Researcher: The target is a nucleotidyltransferase domain-containing protein from Eubacteriales.

Target sequence: MEFDEVILLEKIIEYIKQKYNPLSIILYGSYANGTNNLNSDFDALVISYDHEQFHDTSFVNDIQLDVFVYPASYFDGEFDCNNLY

Starting binder: QDAREVMRALAAAAAPAVAPKSRGKLVMLIIEPVRGPEPEKPGEEPEEYLEVYVTLTTPDGRVLAEGRFRIKIRDASPEELRELAANIAALIDQ

Predicted starting complex, target first:
């Protein structure tokens, strides 16, 4: 992993921590394995203590997010993983 | 095509398994596709796996638990993903 990629990952993780107060961060896709390119989205599923369901598609440090946020209470009942979007 | 869908399906299966176990801590999962060795026969594709790195940390960043899991993408049925998610949850629940 190159130095620039480590810094970008750290900044996006800090953004997520600050905005969503997460209990879980699940990284997948090209940024998770370092195969990202200039047009890759940052893919994550975030479970938050207190943020309502949200789809964050904003730019952070010129990286397009594709982050799905769910409150922890969303998982208190039976959950169908095929319907996360 | 299929790797991203399977990674997303695994993330979706893992979320309900790990969320109840994370109180006061942070669980991080990093899901990566990994290619197996090149097959000997021409025209065959190498096996593809998902590898999952799991960490459980305190709010100040101390690692309490970590683990690594792997599943063949070809074997990633909903049942297999739920079993993998349960194994991840068991690691965290220590």
């Amino acid at each position: 992993m190159e130095f620039d990629e480590v810094i970008l990952l750290e900044k996006i993780i800090e953004y997520i921590k600050q905005k969503y107060n997460p209990l879980s961060i699940i990284l997948y896709g090209s940024y998770a394995n370092g195969t990202n390119n200039l047009n890759s989205d940052f893919d994550a599923l975030v479970i938050s203590y207190d943020h309502e369901q949200f789809h964050d598609t904003s730019f952070v440090n010129d990286i397009q997010l594709d982050v799905f946020v769910y409150p922890a209470s969303y998982f208190d009942g039976e959950f169908d993983c095929n319907n996360l979007y | 095509q299929d790797a991203r869908e399977v990674m997303r399906a695994l993330a979706a299966a893992a979320a309900p398994a790990v969320a109840p176990k994370s109180r006061g801590k942070l669980v991080m999962l990093i899901i990566e596709p990994v290619r197996g060795p090149e097959p000997e026969k021409p025209g065959e594709e190498p096996e593809e796996y998902l590898e999952v790195y799991v960490t459980l940390t305190t709010p100040d960043g101390r690692v309490l638990a970590e683990g690594r899991f792997r599943i063949k993408i070809r074997d990633a049925s909903p049942e297999e993903l739920r079993e993998l998610a349960a194994n991840i949850a068991a690691l965290i629940d220590q």

Modeller: All structures and binding effects here are computed rather than measured, and may be mistaken.

Researcher: The first step swaps the binder's A to P at position 12 and L to I at position 26. Does it hold the target as well as before?

Modeller: No, it is predicted to hold less well. In the binder's first strand, L26 lies along target P22 through I25, whereas I26 keeps only I25 and adds K17. In the first helix, position 12 trades target L84 for F75. Lost coverage or proline straining the helix could be responsible. The starting design remains the baseline.

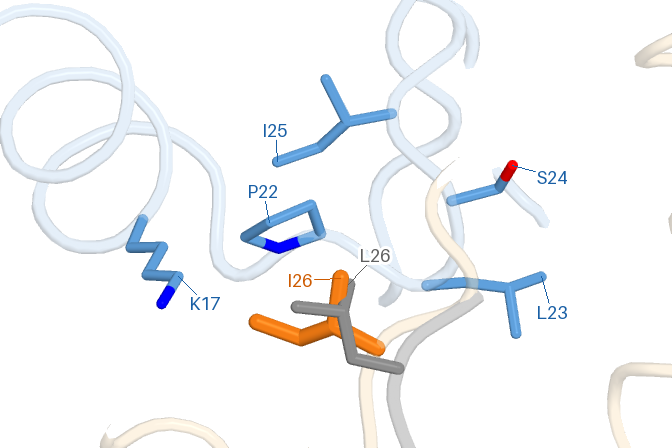
L to I at position 26 beside target K17 and P22 through I25, with the old side chain gray, the new one orange and target residues blue. Throughout, dashed lines are the polar contacts of just the one model drawn; the discussion ignores those that don't recur across predictions.

Researcher: How is binding affected by A to T at position 11, P to G at 16, I to E at 31 and P to R at 33?

Modeller: Predicted binding erodes badly, and no reliable pose emerges. In the baseline, binder A11 and I31 both rest against target I26 and Y28, so a charged glutamate there is one plausible culprit among the swaps.

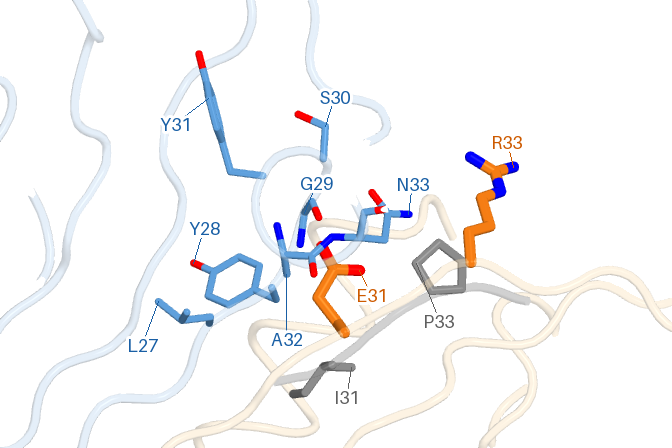
I to E at position 31 and P to R at 33 near target L27 through N33, with the variant laid onto the earlier pose.

Researcher: With R to A at position 23 and L to I at 29, does it bind more or less avidly?

Modeller: About equally, by prediction, so the baseline stands. Binder loop position 23 only grazes target Y49 either way. Binder I29, like the leucine, touches target I26 and forms backbone hydrogen bonds with I25 and L27. Such strand pairing uses main-chain atoms, which may explain the tolerance.

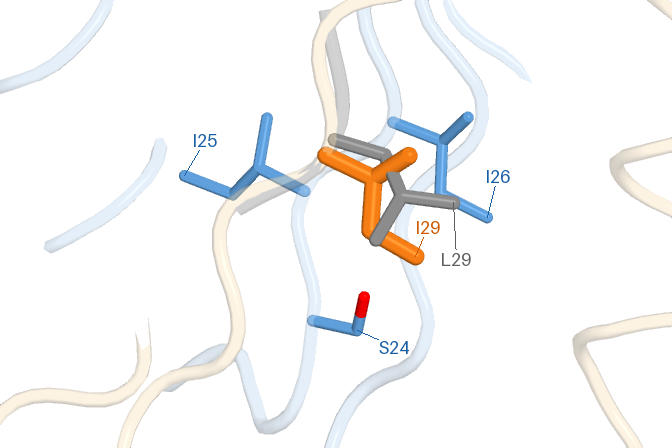
L to I at position 29 beside target S24, I25 and I26.

Researcher: Does the hold survive S to G at position 22 and L to F at 26?

Modeller: Yes, and it is predicted to be far better. Binder F26 keeps the leucine's contacts with target P22 through I25 and also reaches K17, so the broad ring seems to suit this patch. Binder G22 gives up the serine's contact with target L23 and hydrogen bond to S24, but keeps its backbone bond to Y49. The swaps share the credit, and both enter the baseline.

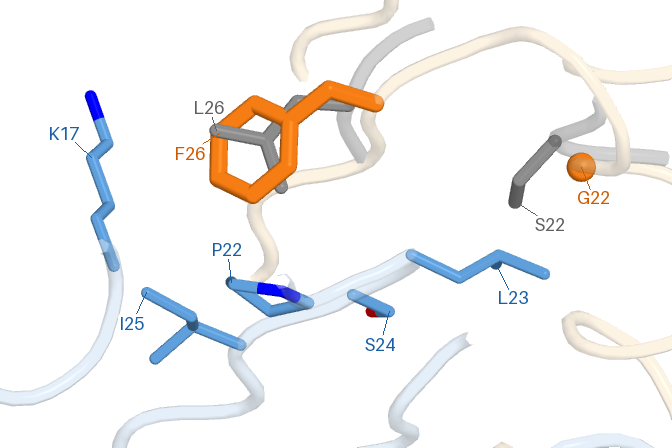
L to F at position 26 and S to G at 22, with target K17 and P22 through I25.

Researcher: What do R to Y at position 8 and F back to L at 26 do to binding?

Modeller: They weaken it sharply in the model. Binder L26 now covers only target P22 and I25, while helix position 8 leaves target Y28 and Y85 for L45 and L84. The result fits a preference for phenylalanine, though losing the arginine may matter too.

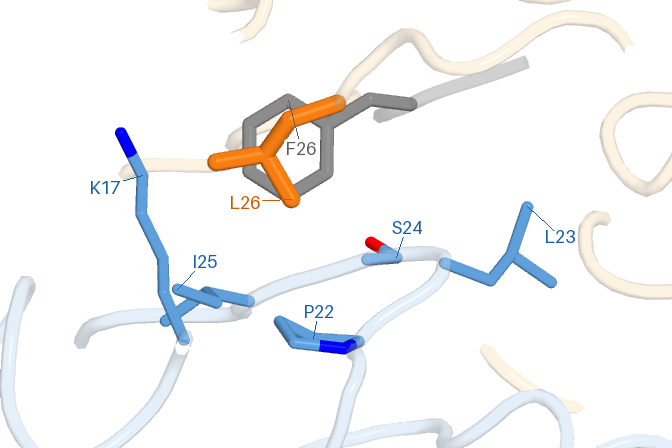
F to L at position 26 beside target K17 and P22 through I25.

Researcher: Is binding tighter or looser with K to R at position 25 and F to M at 26?

Modeller: Much looser, as computed. Binder loop position 25 keeps its backbone bond to target Y49. M26 reaches target K17, L23 and I25 but misses P22 and S24, suggesting that a flexible chain cannot replace the flat ring. Binder R8 also loses target Y28 and Y85.

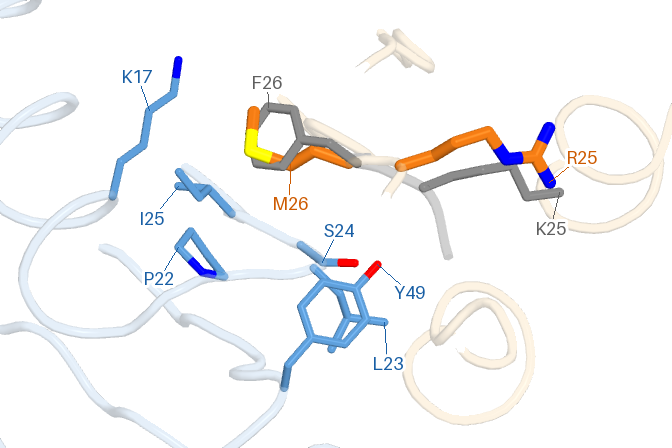
F to M at position 26 and K to R at 25, with target K17, P22 through I25 and Y49.

Researcher: Does it hold as well with F to W at position 26 and V to Q at 27?

Modeller: No, the predicted hold is far weaker. Binder Q27 preserves the strand pairing with target L23 and I25, but W26 touches only K17 and I25. Tryptophan may be too bulky to settle where phenylalanine does, although the glutamine could contribute.

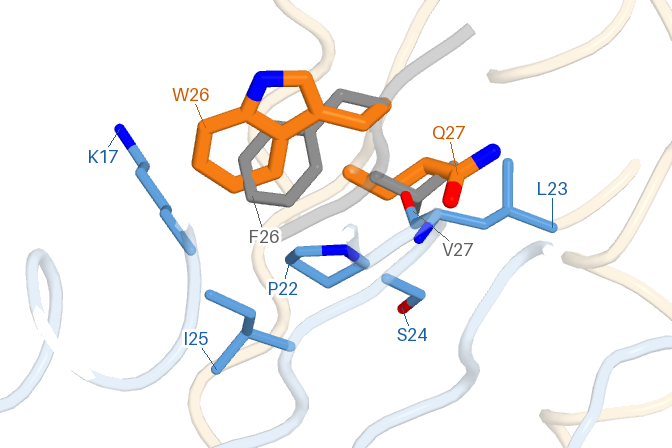
F to W at position 26 and V to Q at 27 beside target K17 and P22 through I25.

Researcher: Describe the effect of M to I at position 7, A to I at 15, G to W at 22 and L to W at 29.

Modeller: Modelled binding falls steeply. Binder I7 loses target G29, I15 trades L45 for I47, and W22 touches L23 but drops the bond to Y49. Binder W29 gains a hydrogen bond to target S24, yet R8 and A11 come away from Y28. The added bulk may keep the helix from seating.

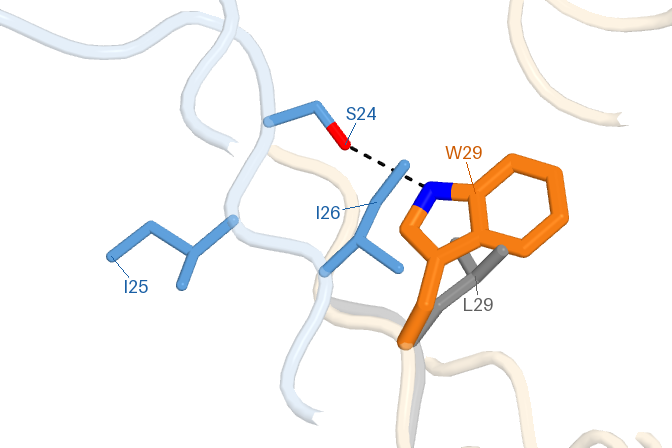
L to W at position 29 beside target S24, I25 and I26.

Researcher: Is it more or less avid with M to K at position 7, A to E at 14, A to K at 19 and E to A at 32?

Modeller: Far less avid in the prediction, and the pose shifts. Binder K7 leaves target Y28 and G29 for N82 and Y85, K19 leaves I47 and F75 for L23, and E14 finds no steady partner. Position 32 still touches target N33. New charges on the helix probably suit this largely hydrophobic surface poorly.

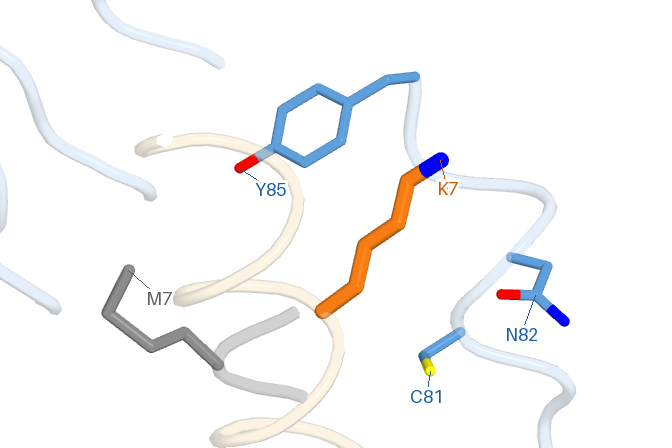
M to K at position 7 near target C81, N82 and Y85, with the old binder laid onto the new pose.

Researcher: Does it keep its grip with R to Y at position 4 and P to A at 33?

Modeller: Yes, and the predicted grip improves. Early in the helix, binder R4 forms a salt bridge with target D43. Y4 hydrogen-bonds to that aspartate instead and also lies against Y28 and G29, offering a ring as well as a polar tip. At the strand's end, binder A33 gains a backbone bond to target N33. Either could help, and both join the baseline.

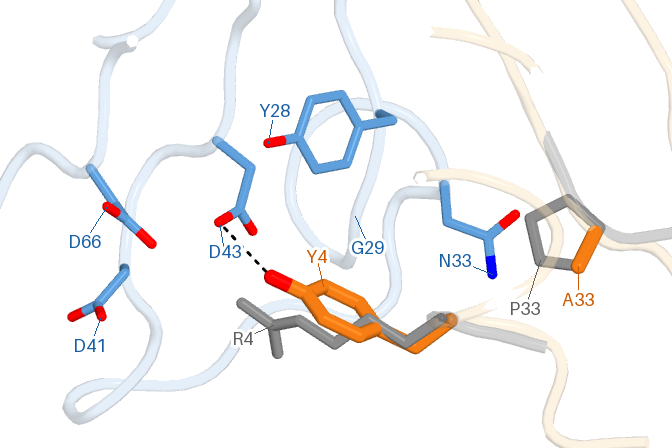
R to Y at position 4 and P to A at 33, with target Y28, G29, N33 and D43.

Researcher: How does binding respond to M to Q at position 7, L to I at 29, E to A at 32 and P to R at 59?

Modeller: It gets a predicted boost. Binder M7 touches target G29, whereas Q7 meets Y28 and hydrogen-bonds to N33. Loop position 59 goes from no steady contact to a hydrogen bond with target N21. Binder I29 makes less contact than the leucine, and position 32 stays marginal. The new polar bonds are a plausible cause, though no swap is isolated. All four carry into the baseline.

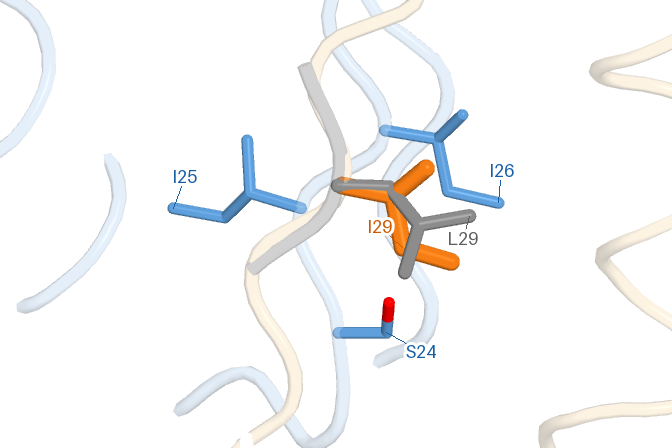
L to I at position 29, shown with target S24, I25 and I26.

Researcher: Do A to N at position 11 and G to Q at 24 make it more or less avid?

Modeller: Much less, according to the model. Binder A11 nestles among target I26, Y28 and L45. N11 gains a hydrogen bond to Y85 but loses L45, and binder R8 slips off target Y28. Loop position 24 keeps its backbone bond to target Y49. A polar amide may fit that greasy site badly, or the loop may need glycine's flexibility.

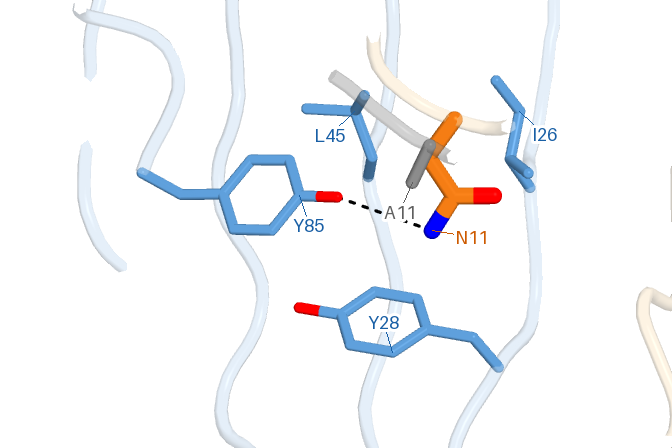
A to N at position 11 among target I26, Y28, L45 and Y85.

Researcher: Does it hold on as well with A to L at position 12 and P to F at 16?

Modeller: Yes, about as well in the prediction, so the baseline stays. Binder position 12 goes from brushing target L45 to touching F79, N83 and L84. Position 16 keeps target F75 and adds G77 through F79. Binder A11 loses target Y28, which might offset the extra contact.

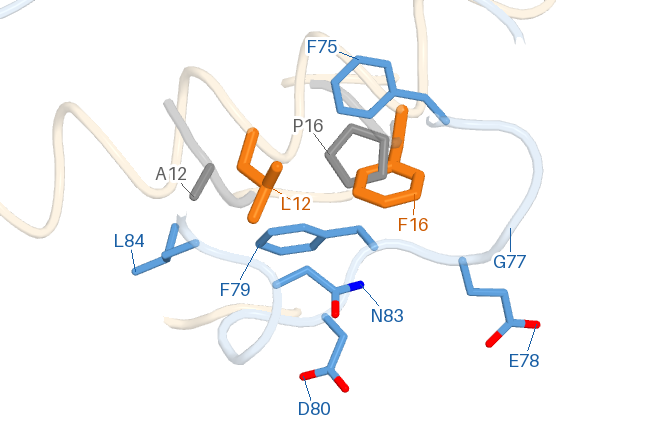
A to L at position 12 and P to F at 16, with target F75, G77 through D80, N83 and L84.

Researcher: What is the effect of P to A at position 16, R to K at 23, A to R at 32 and A to I at 33?

Modeller: Predicted binding stays about as it is, and the baseline is retained. Binder A16 adds target F79 to F75, and K23 remains peripheral. Binder R32 and I33, replacing alanines that make little contact, both meet target N33, with R32 also reaching E2. Meanwhile binder Y4 loses target Y28 and G29, so gains and losses may cancel.

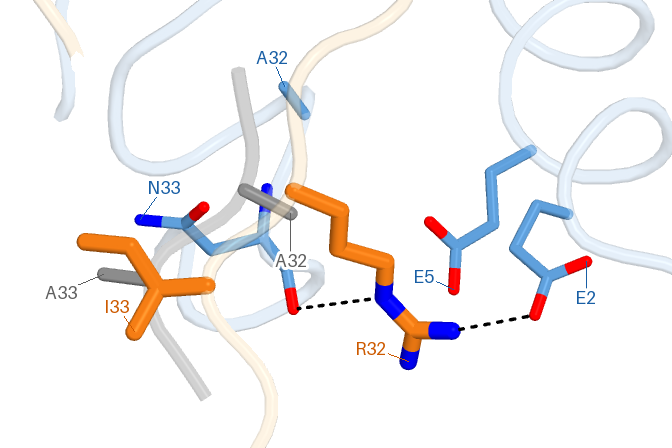
A to R at position 32 and A to I at 33 near target E2, E5, A32 and N33.

Researcher: Is binding stronger or weaker with Q to F at position 7 and K to M at 25?

Modeller: Far weaker, as modelled, with a shifted pose. Binder F7 still touches target Y28 but cannot make glutamine's hydrogen bond to N33, and binder R8 and A11 lose Y28. M25 gains a backbone bond to target Y49. The ring may displace the helix, but the swaps cannot be separated.

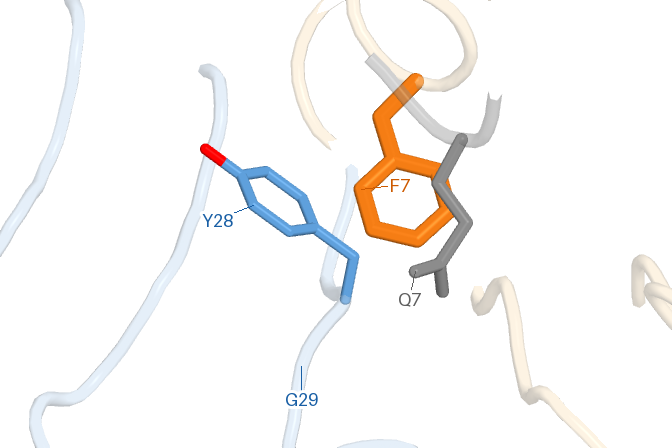
Q to F at position 7 near target Y28 and G29, with the old binder laid onto the new pose.

Researcher: Does it still hold with Q to M at position 7, R to P at 8, A to P at 15 and I to A at 29?

Modeller: No, it is predicted to do far worse, with no trustworthy pose. In the baseline, binder Q7 and R8 touch target Y28, and A15 touches I47 and F75. Proline lacks the backbone hydrogen that a helix relies on, so these prolines may disrupt that face.

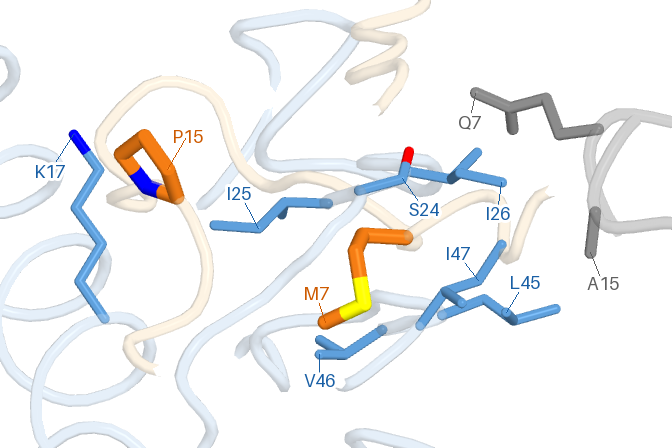
Q to M at position 7 and A to P at 15 near target I26, L45 and I47, with the variant laid onto the earlier pose.

Researcher: Which design is best overall?

Modeller: The baseline that gains Q7 and R59. It has a confidently modelled interface and is predicted to bind far better than the start.

Final binder: QDAYEVQRALAAAAAPAVAPKGRGKFVMIIIAAVRGPEPEKPGEEPEEYLEVYVTLTTRDGRVLAEGRFRIKIRDASPEELRELAANIAALIDQ

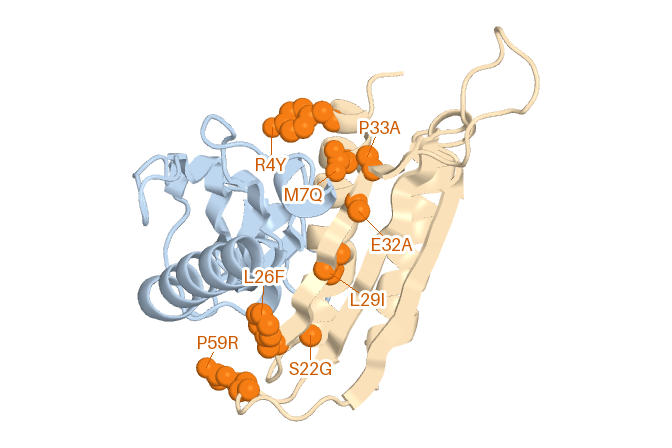
The whole final complex, with the target pale blue, the binder pale orange and side chains that differ from the start as orange spheres.

Researcher: What does this target want from a binder?

Modeller: The predictions favor an intact helix with small side chains at binder positions 11, 15 and 19, against target I26, Y28, L45, I47 and F75. Around target Y28, they favor binder Y4, R8 and a glutamine at 7 that can bond to target N33. Phenylalanine is preferred at binder position 26, near target L23, alongside glycine at 22. Binder G24 supplies a backbone bond to target Y49, and R59 a hydrogen bond to N21. Binder positions 16, 23, 32 and 33 appear more forgiving.

Since the swaps come in groups, each preference is an inference. The predictions argue against new prolines within the helix, added charge or bulk where its small residues meet hydrophobic target surface, and replacing F26 with an aliphatic residue or tryptophan.